The target is a 2'-5' RNA ligase from Micrococcales. Its binding site here consists of two loops and the neighbouring strands.

Target sequence: MMLPGCGTGEALVGVVVAVPEPLASRLRAVRAAAGDPEADIPPHVTLVGPTCVPDVRAVDAHLSRVAGAHRPFGVHLRGTGTFRPVSPVVFVALADGADACAALEADLRSGPLDVPARFPFHPHVTVAHDVGDGALDAAQAAAGDVDVRFEVDRLFRFVHDGTAWQPVRTFLLGTGEPVLCPDAPPEDAVPGAPHGVSAADAPAGAGAVVPGMPPR

Starting design, a helical minibinder of 69 residues: MKELAELLGFDDYYYDVGALYYQYQQGETENFSPEMKEALDYLYKYVETGDKKYLDKFLKIFEKIREER

Folding the sequences together gives this model.
Amino acid sequence: MMLPGCGTGEALVGVVVAVPEPLASRLRAVRAAAGDPEADIPPHVTLVGPTCVPDVRAVDAHLSRVAGAHRPFGVHLRGTGTFRPVSPVVFVALADGADACAALEADLRSGPLDVPARFPFHPHVTVAHDVGDGALDAAQAAAGDVDVRFEVDRLFRFVHDGTAWQPVRTFLLGTGEPVLCPDAPPEDAVPGAPHGVSAADAPAGAGAVVPGMPPR
Amino acid sequence: MKELAELLGFDDYYYDVGALYYQYQQGETENFSPEMKEALDYLYKYVETGDKKYLDKFLKIFEKIREER
Repeated sequence: MMLPGCGTGEALVGVVVAVPEPLASRLRAVRAAAGDPEADIPPHVTLVGPTCVPDVRAVDAHLSRVAGAHRPFGVHLRGTGTFRPVSPVVFVALADGADACAALEADLRSGPLDVPARFPFHPHVTVAHDVGDGALDAAQAAAGDVDVRFEVDRLFRFVHDGTAWQPVRTFLLGTGEPVLCPDAPPEDAVPGAPHGVSAADAPAGAGAVVPGMPPR
Repeated sequence: MKELAELLGFDDYYYDVGALYYQYQQGETENFSPEMKEALDYLYKYVETGDKKYLDKFLKIFEKIREER
């Protein structure tokens, strides 16, 4: 997946519903076994894909408002699908909860996240992406008996730190109460300034950090 | 299908088209505009035949849809 390049001072964010344990660990393992280059991202349903924003505080206030207007709801993950032959993706389908996800997505797409209208929304949980057909088949088979119900009670806001997606804050459905994620990177008063993410990190340094935007 | 990704020039649209085509094949097109349905009819014909005339027709319609969004 190609990430948008953000302007100076902007942050790259995303908003998702998380898949809970123990299913999350299982689906993460399926994705890793497939060799998926994004296997470190926890299993999720994407509500707002990668978006450059100039003001993360405004986004978080917006997420609090939207989350406060929606109730916790049930999701039923059952069965798999694929976007082949068009694109190399295998996913677990929502047998229930898709309408609630769509209602959230529609409300989220306003205010500081008011981007041009997207194509029709399709909620799903990706378990293999950008790998060969054999790996896609294996991932589809490995997730084929998923039949799990869980309650969604919060939204997750992620930020991309230049190398990886990091969860920063959750917002409780029903109240909008913001809750900081464990080990969230500190955010500067000026959006988009690099912060010492992966504090648990501390590798800090040189190495795997991607330089941001290549000229294209 | 790699030709499609190269011609769209955007990986984001590549995966969006994948999801659109999936919904089209499942009959889950209640929220699709008539133009989107026509575009996906051509994409289906391209997938089935390999005839690039259908890919060209798909891209022409899809580019108009993208410009309106």

The target loops span F83 to P88 and R118 to H122, with V89, F91 and H129 on strands nearby. Nothing here is measured at the bench: structures and effects on binding are all computed. Each variant is built on the incumbent, the best design so far, and replaces it only by outperforming it.

The first variant combines L20F and N31Q. Binder L20, in helix 2, rests on target F119 and P120, while loop residue N31 grazes that proline. The modelled interface deteriorates sharply. F20 keeps both partners and Q31 settles against target P120, but binder D16 loses target F119. The larger side chains may disturb the fit, though neither is tested alone.

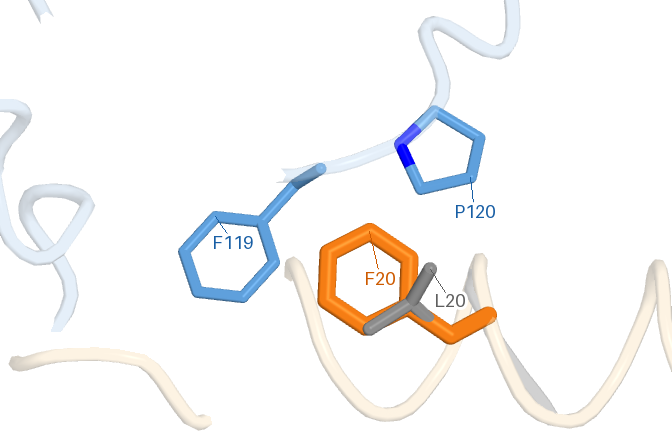
L20F beside target F119 and P120, with the old binder laid onto the new pose, the old side chain gray, the new orange and target residues blue. Throughout, dashed lines are the polar contacts of just the one model drawn; some don't hold up in repeat predictions, and the text doesn't count them.

Next come D12G, Y14F and R69I. Binder loop residue D12 brushes target M2, Y14 in helix 2 lies on target S87 and P88, and terminal R69 contacts target R118 and F119, hydrogen-bonding to the former's backbone. The set is predicted to be neutral and is dropped. F14 adds target V86, while I69 keeps only target F119, suggesting that the backbone bond is dispensable or offset by new packing.

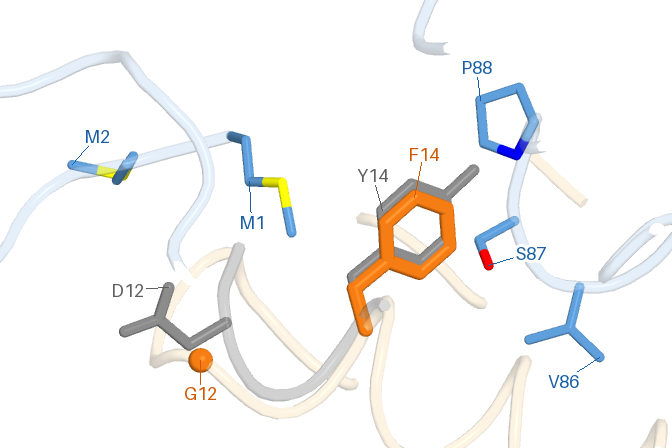
Y14F and D12G with target M2, V86, S87 and P88.

M1E and Y21F alter the binder's first residue, which touches target P85, and a helix 2 tyrosine covering target P85 and V86. This variant underperforms in silico. The packing survives, but E1 sits near target D133. Repulsion between the acids is a plausible cause, as is the missing tyrosine hydroxyl.

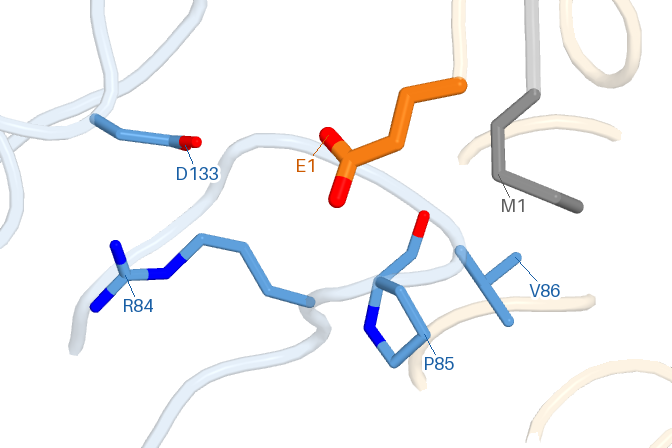
M1E with target R84, P85, V86 and D133.

Q23N, F32I and R69N change binder residues that meet target H122 from helix 2, target P120 from a loop, and target R118 and F119 from the tail. The variant comes out far behind in the prediction, with no reliable placement. Shortening these side chains together may remove too much support along one target loop.

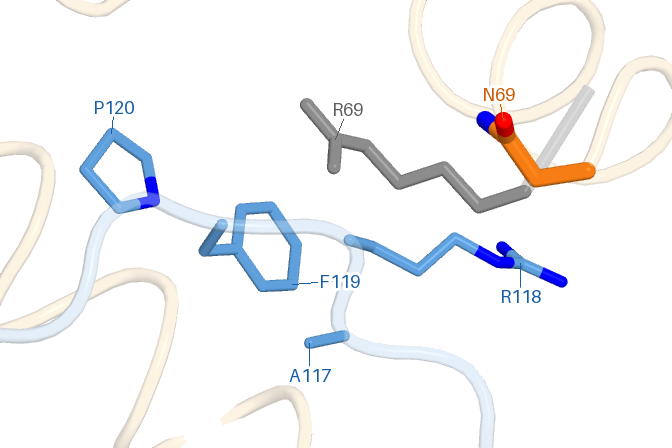
R69N with target A117, R118, F119 and P120.

Y15I, A19L and R69M follow. In helix 2, Y15 touches target M1, S87, V89 and H129 and hydrogen-bonds to target D130, while A19 faces target F83. Binder R69 lies along target R118 and F119. The combination is predicted to be strongly deleterious. No trustworthy pose emerges, so contacts cannot identify the cause.

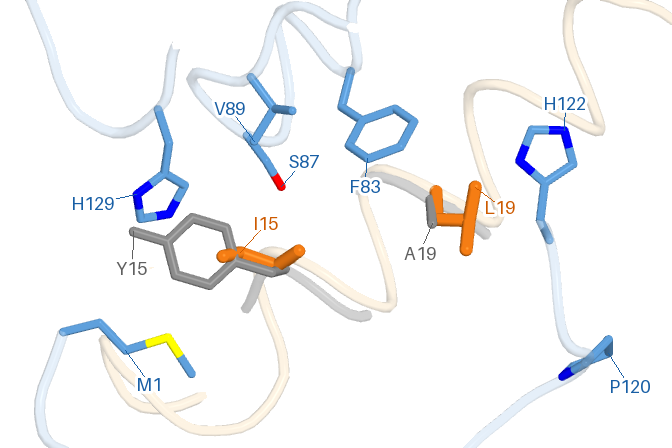
Y15I and A19L with target F83, S87, V89, H122 and H129.

Another variant carries Y15D, R66L and E68Q. Binder Y15 spans the patch around target S87, H129 and D130, R66 in helix 4 skims target F119, and E68 in the tail has no lasting partner. The modelled interface improves, and this becomes the incumbent. D15 hydrogen-bonds to target S87 and H129, L66 lies against target F119, and binder Y22 gains target G81. A compact acceptor probably suits the polar patch, and leucine the aromatic ring, but their contributions cannot be separated.

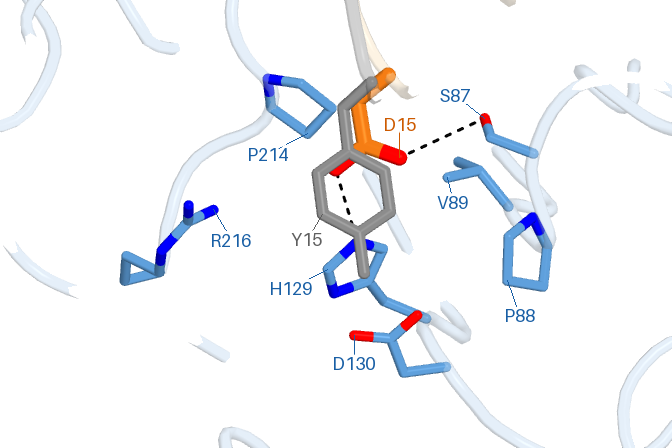
Y15D with target S87, V89, H129 and D130.

Y13S and Y14Q replace adjacent helix 2 rings, the first on target F119 and the second on target S87 and P88. The pair comes out behind in the prediction. The binder shifts: S13 meets target M1, Q14 reaches target G49 and T51, and D15 loses its hydrogen bonds. Removing both rings may release the helix from its position.

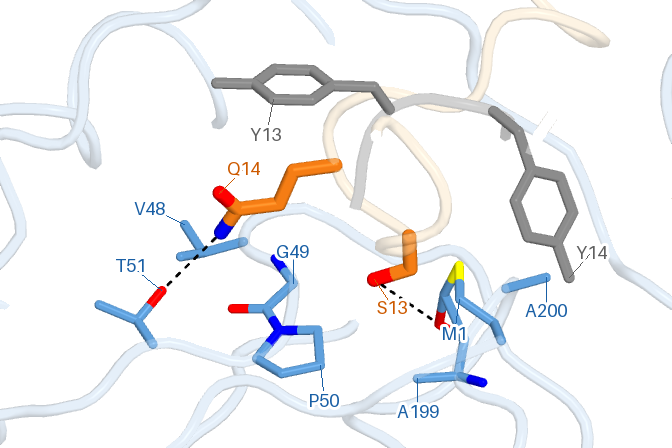
Y14Q and Y13S with target M1, G49 and T51, the old binder laid onto the new pose.

Y14V is paired with L20F, changing the binder residues on target S87 and P88 and on target F119 and P120, respectively. The prediction is essentially unchanged, and the incumbent stays. In a shifted pose, V14 touches target V86 and S87, F20 keeps its partners, and binder M36 leaves target F119. Phenylalanine at position 20 is thus tolerable in this setting, so its earlier setback may reflect N31Q or the different background.

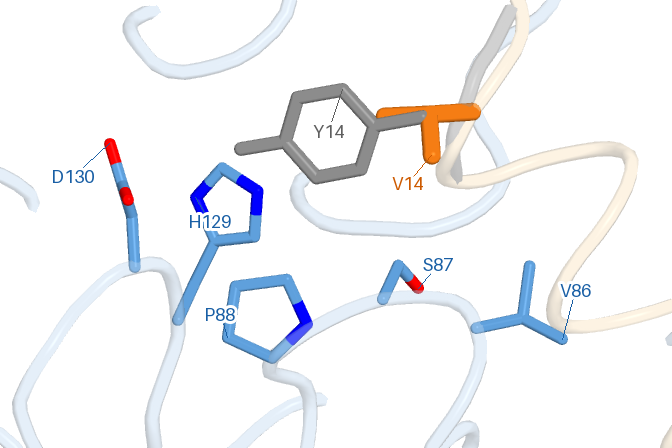
Y14V with target V86, S87 and P88.

L4V, G18R and L20M come together. Binder L4, in helix 1, contacts target V86; G18, in helix 2, lies just within reach of target F83, V86 and S87; and L20 covers target F119 and P120. The variant underperforms badly in silico and cannot be docked with confidence. Arginine may not fit where glycine sits so near the target.

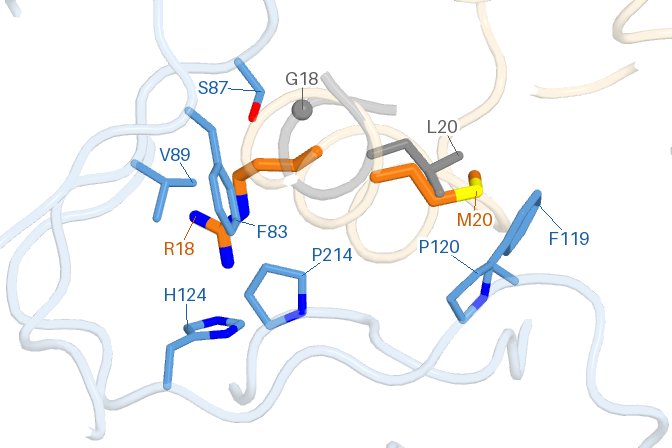
G18R and L20M with target F83, S87, F119 and P120, the variant laid onto the earlier design's pose.

L4Y and G18A revisit the leucine on target V86 and the glycine near target F83, V86 and S87. The modelled interface deteriorates. A18 packs against target F83 and V86, but Y4 finds no steady partner, D15 loses its hydrogen bonds and Y14 leaves target P88. Even a methyl group may wedge the helix away, although L4Y could also be responsible.

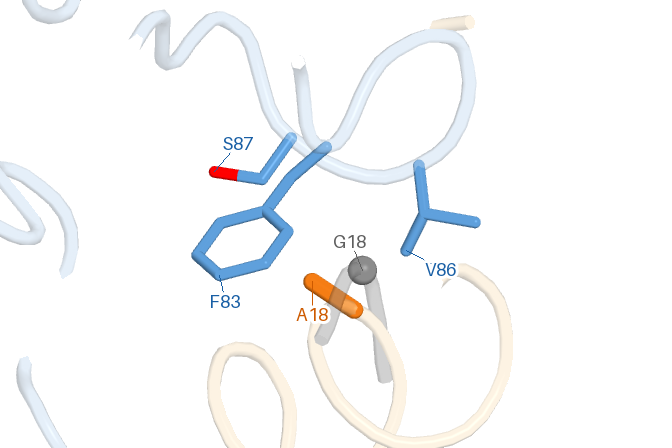
G18A with target F83, V86 and S87.

D11N and Y14Q change a helix 1 aspartate that grazes target M2 and the tyrosine on target S87 and P88. The pair is predicted to be beneficial and joins the incumbent. Q14 hydrogen-bonds to the backbone of target V86 while touching target S87, and N11 brushes target R118. The new bond may help, as may removing a charge. Y14Q fared differently alongside Y13S, which hints that binder Y13 matters.

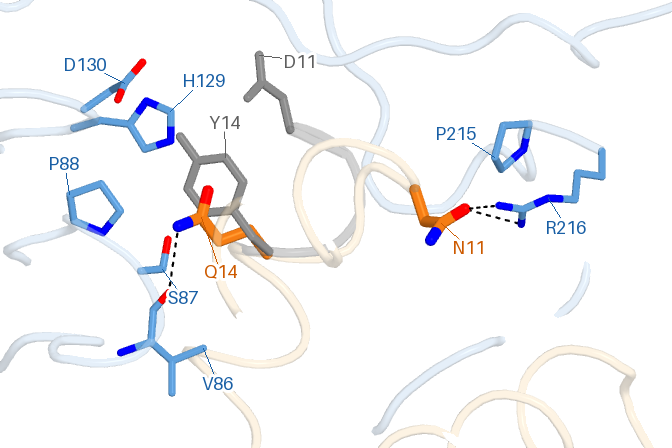
Y14Q and D11N with target V86, S87 and P88.

A19S and E48A alter the alanine on target F83 and a helix 3 glutamate with no persistent target contact. The variant draws level in silico and is not kept. S19 retains target F83 and hydrogen-bonds to target H122, while A48 stays uninvolved. The bond may only repay the cost of taking a hydroxyl out of water.

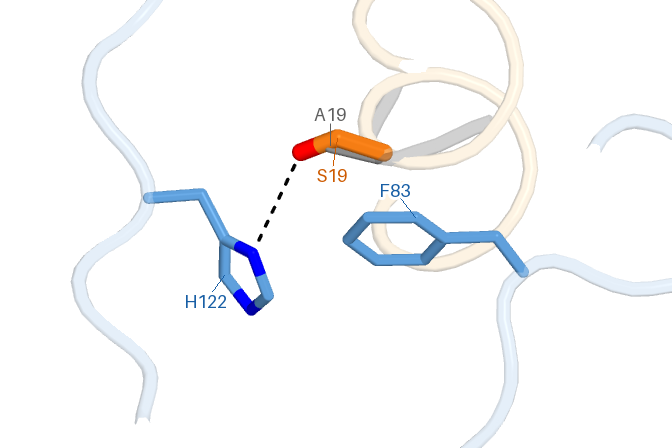
A19S with target F83 and H122.

A19S returns with M36Q, changing the alanine on target F83 and a helix 3 methionine on target F119. The predicted effect is neutral. S19 again bonds to target H122, and Q36 bonds to the backbone of target R118 and touches target P120. Binder positions 36 and 66 both lose target F119, perhaps cancelling the gains.

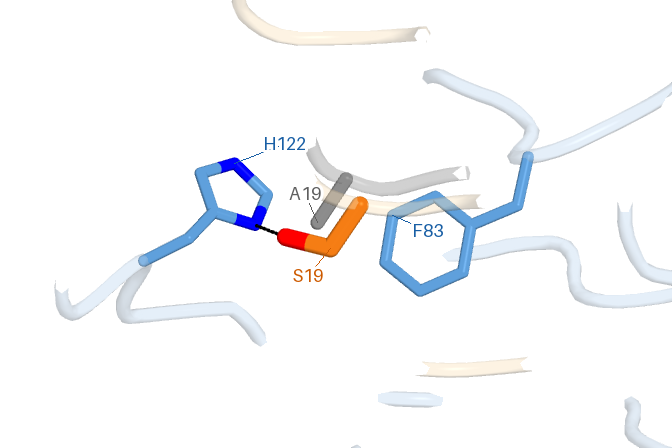
A19S beside target F83 and H122.

Y13R, A19L and M36L replace the tyrosine now on target R118 and F119, the alanine on target F83 and the methionine on target F119. Together they are predicted to be deleterious. R13 sits near target R118, L36 loses contact, and L19 adds target H122 while binder L20 leaves target P120. Charge repulsion and reduced cover of target F119 are likely contributors.

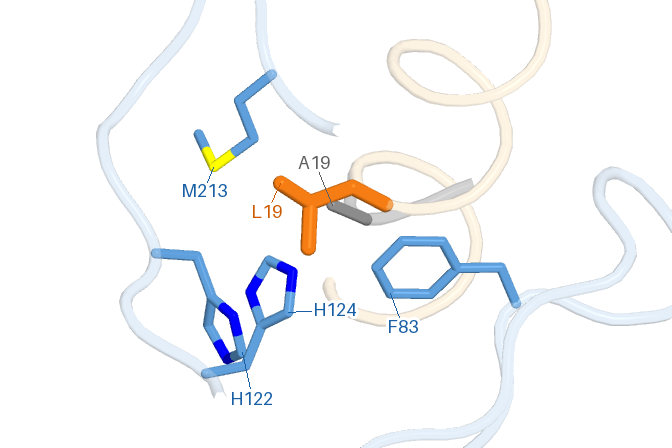
A19L with target F83, H122 and H124.

Q14L and M36Q exchange the glutamine bonded to target V86 and the methionine on target F119. The modelled interface holds about steady, leaving the incumbent in place. L14 packs against target V86 and S87, Q36 bonds to target R118, and binder K2 pairs with target D130. Binder L20 and L66 lose target F119, so polar gains seem to trade against packing.

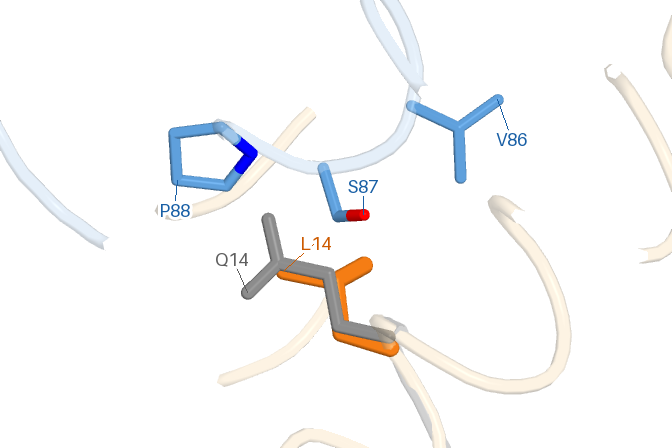
Q14L with target V86, S87 and P88.

G9K, at a helix 1 position without a steady partner, accompanies M36Q at the methionine on target F119. The variant comes out even in the prediction and is set aside. The pose shifts, K9 forms a salt bridge with target D130, and Q36 repeats its backbone bond. Competition from water may leave these links little net value.

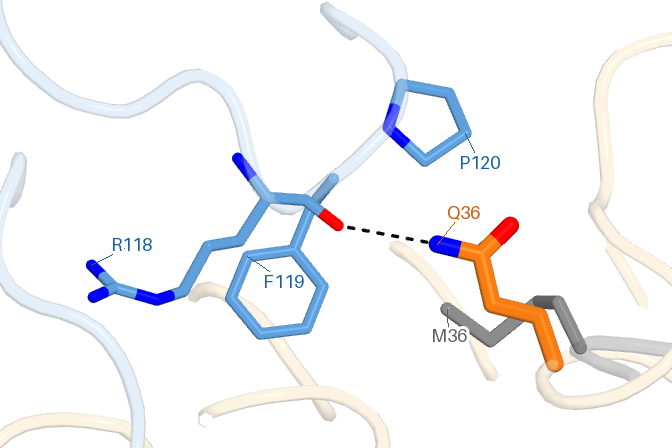
M36Q with target R118, F119 and P120.

F10Y, N11A and Y21P are next. In helix 1, F10 has no regular target contact and N11 skims target R118; in helix 2, Y21 rests on target V86. The modelled interface deteriorates severely, leaving no dependable pose. Proline lacks the backbone hydrogen donor a helix needs and plausibly distorts helix 2, though it is not tested alone.

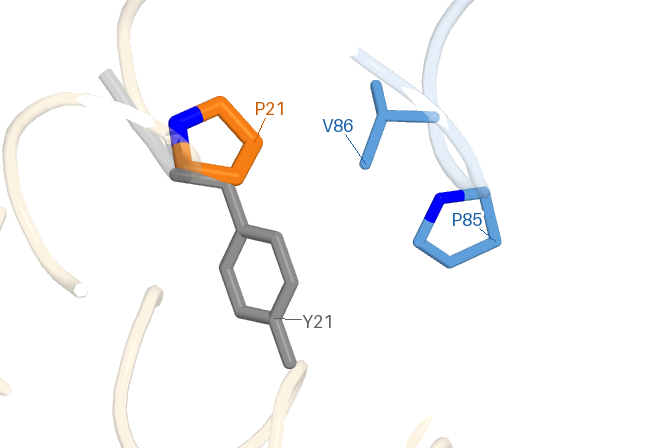
Y21P with target P85 and V86.

L8P, D15N and L20R change a helix 1 leucine grazing target V86, the aspartate bonded to target S87 and H129, and the leucine on target F119 and P120. The variant falls far behind in the prediction. P8 has no stable contact, N15 bonds only to target S87, and R20 keeps its partners while bonding to the backbone of target P120. Helix strain, the lost histidine bond and charge on a nonpolar patch could each contribute.

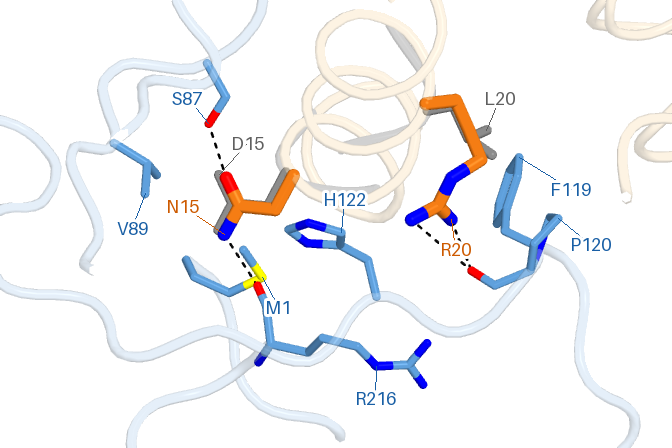
D15N and L20R with target S87, V89, F119 and P120.

The best design overall carries D11N, Y14Q, Y15D, R66L and E68Q. It outperforms the start in silico, and its interface is predicted with confidence.

Final sequence: MKELAELLGFNDYQDDVGALYYQYQQGETENFSPEMKEALDYLYKYVETGDKKYLDKFLKIFEKILEQR

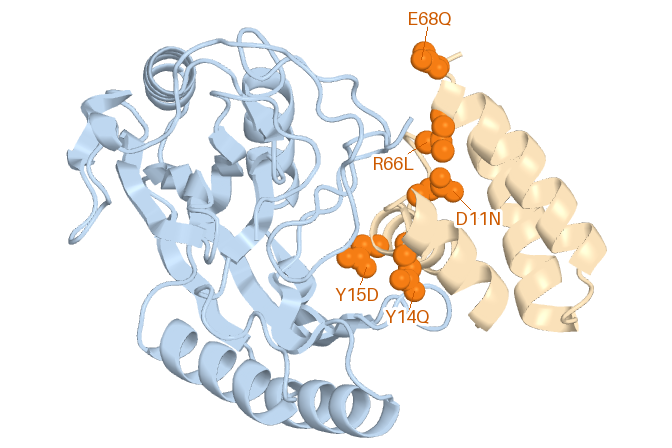
The final complex, with the target pale blue, the binder pale orange and side chains that differ from the start as orange spheres.

The predictions favor an unbroken helix 2 bridging both target loops. Target F119 and P120 call for nonpolar and aromatic cover, supplied by binder Y13, L20, F32, M36, F62 and L66. Binder M1, V17, Y21 and V47 cover target P85 and V86, while A19, Y22 and Q23 meet the surface formed by target F83, F91 and H122. The polar patch at target S87 and H129 appears to suit a short acceptor such as binder D15. Position 14 is more permissive, with glutamine reaching the target backbone and leucine doing about as well in its variant. Glycine at 18 and a small residue at 19 look safest.

Because substitutions came in groups, these preferences remain inferences. The predictions disfavor variants that put proline in a helix, place like charges near target R118 or D133, or trim several packing side chains at once. Extra peripheral hydrogen bonds and salt bridges bring no clear predicted gain, particularly when they cost packing on target F119.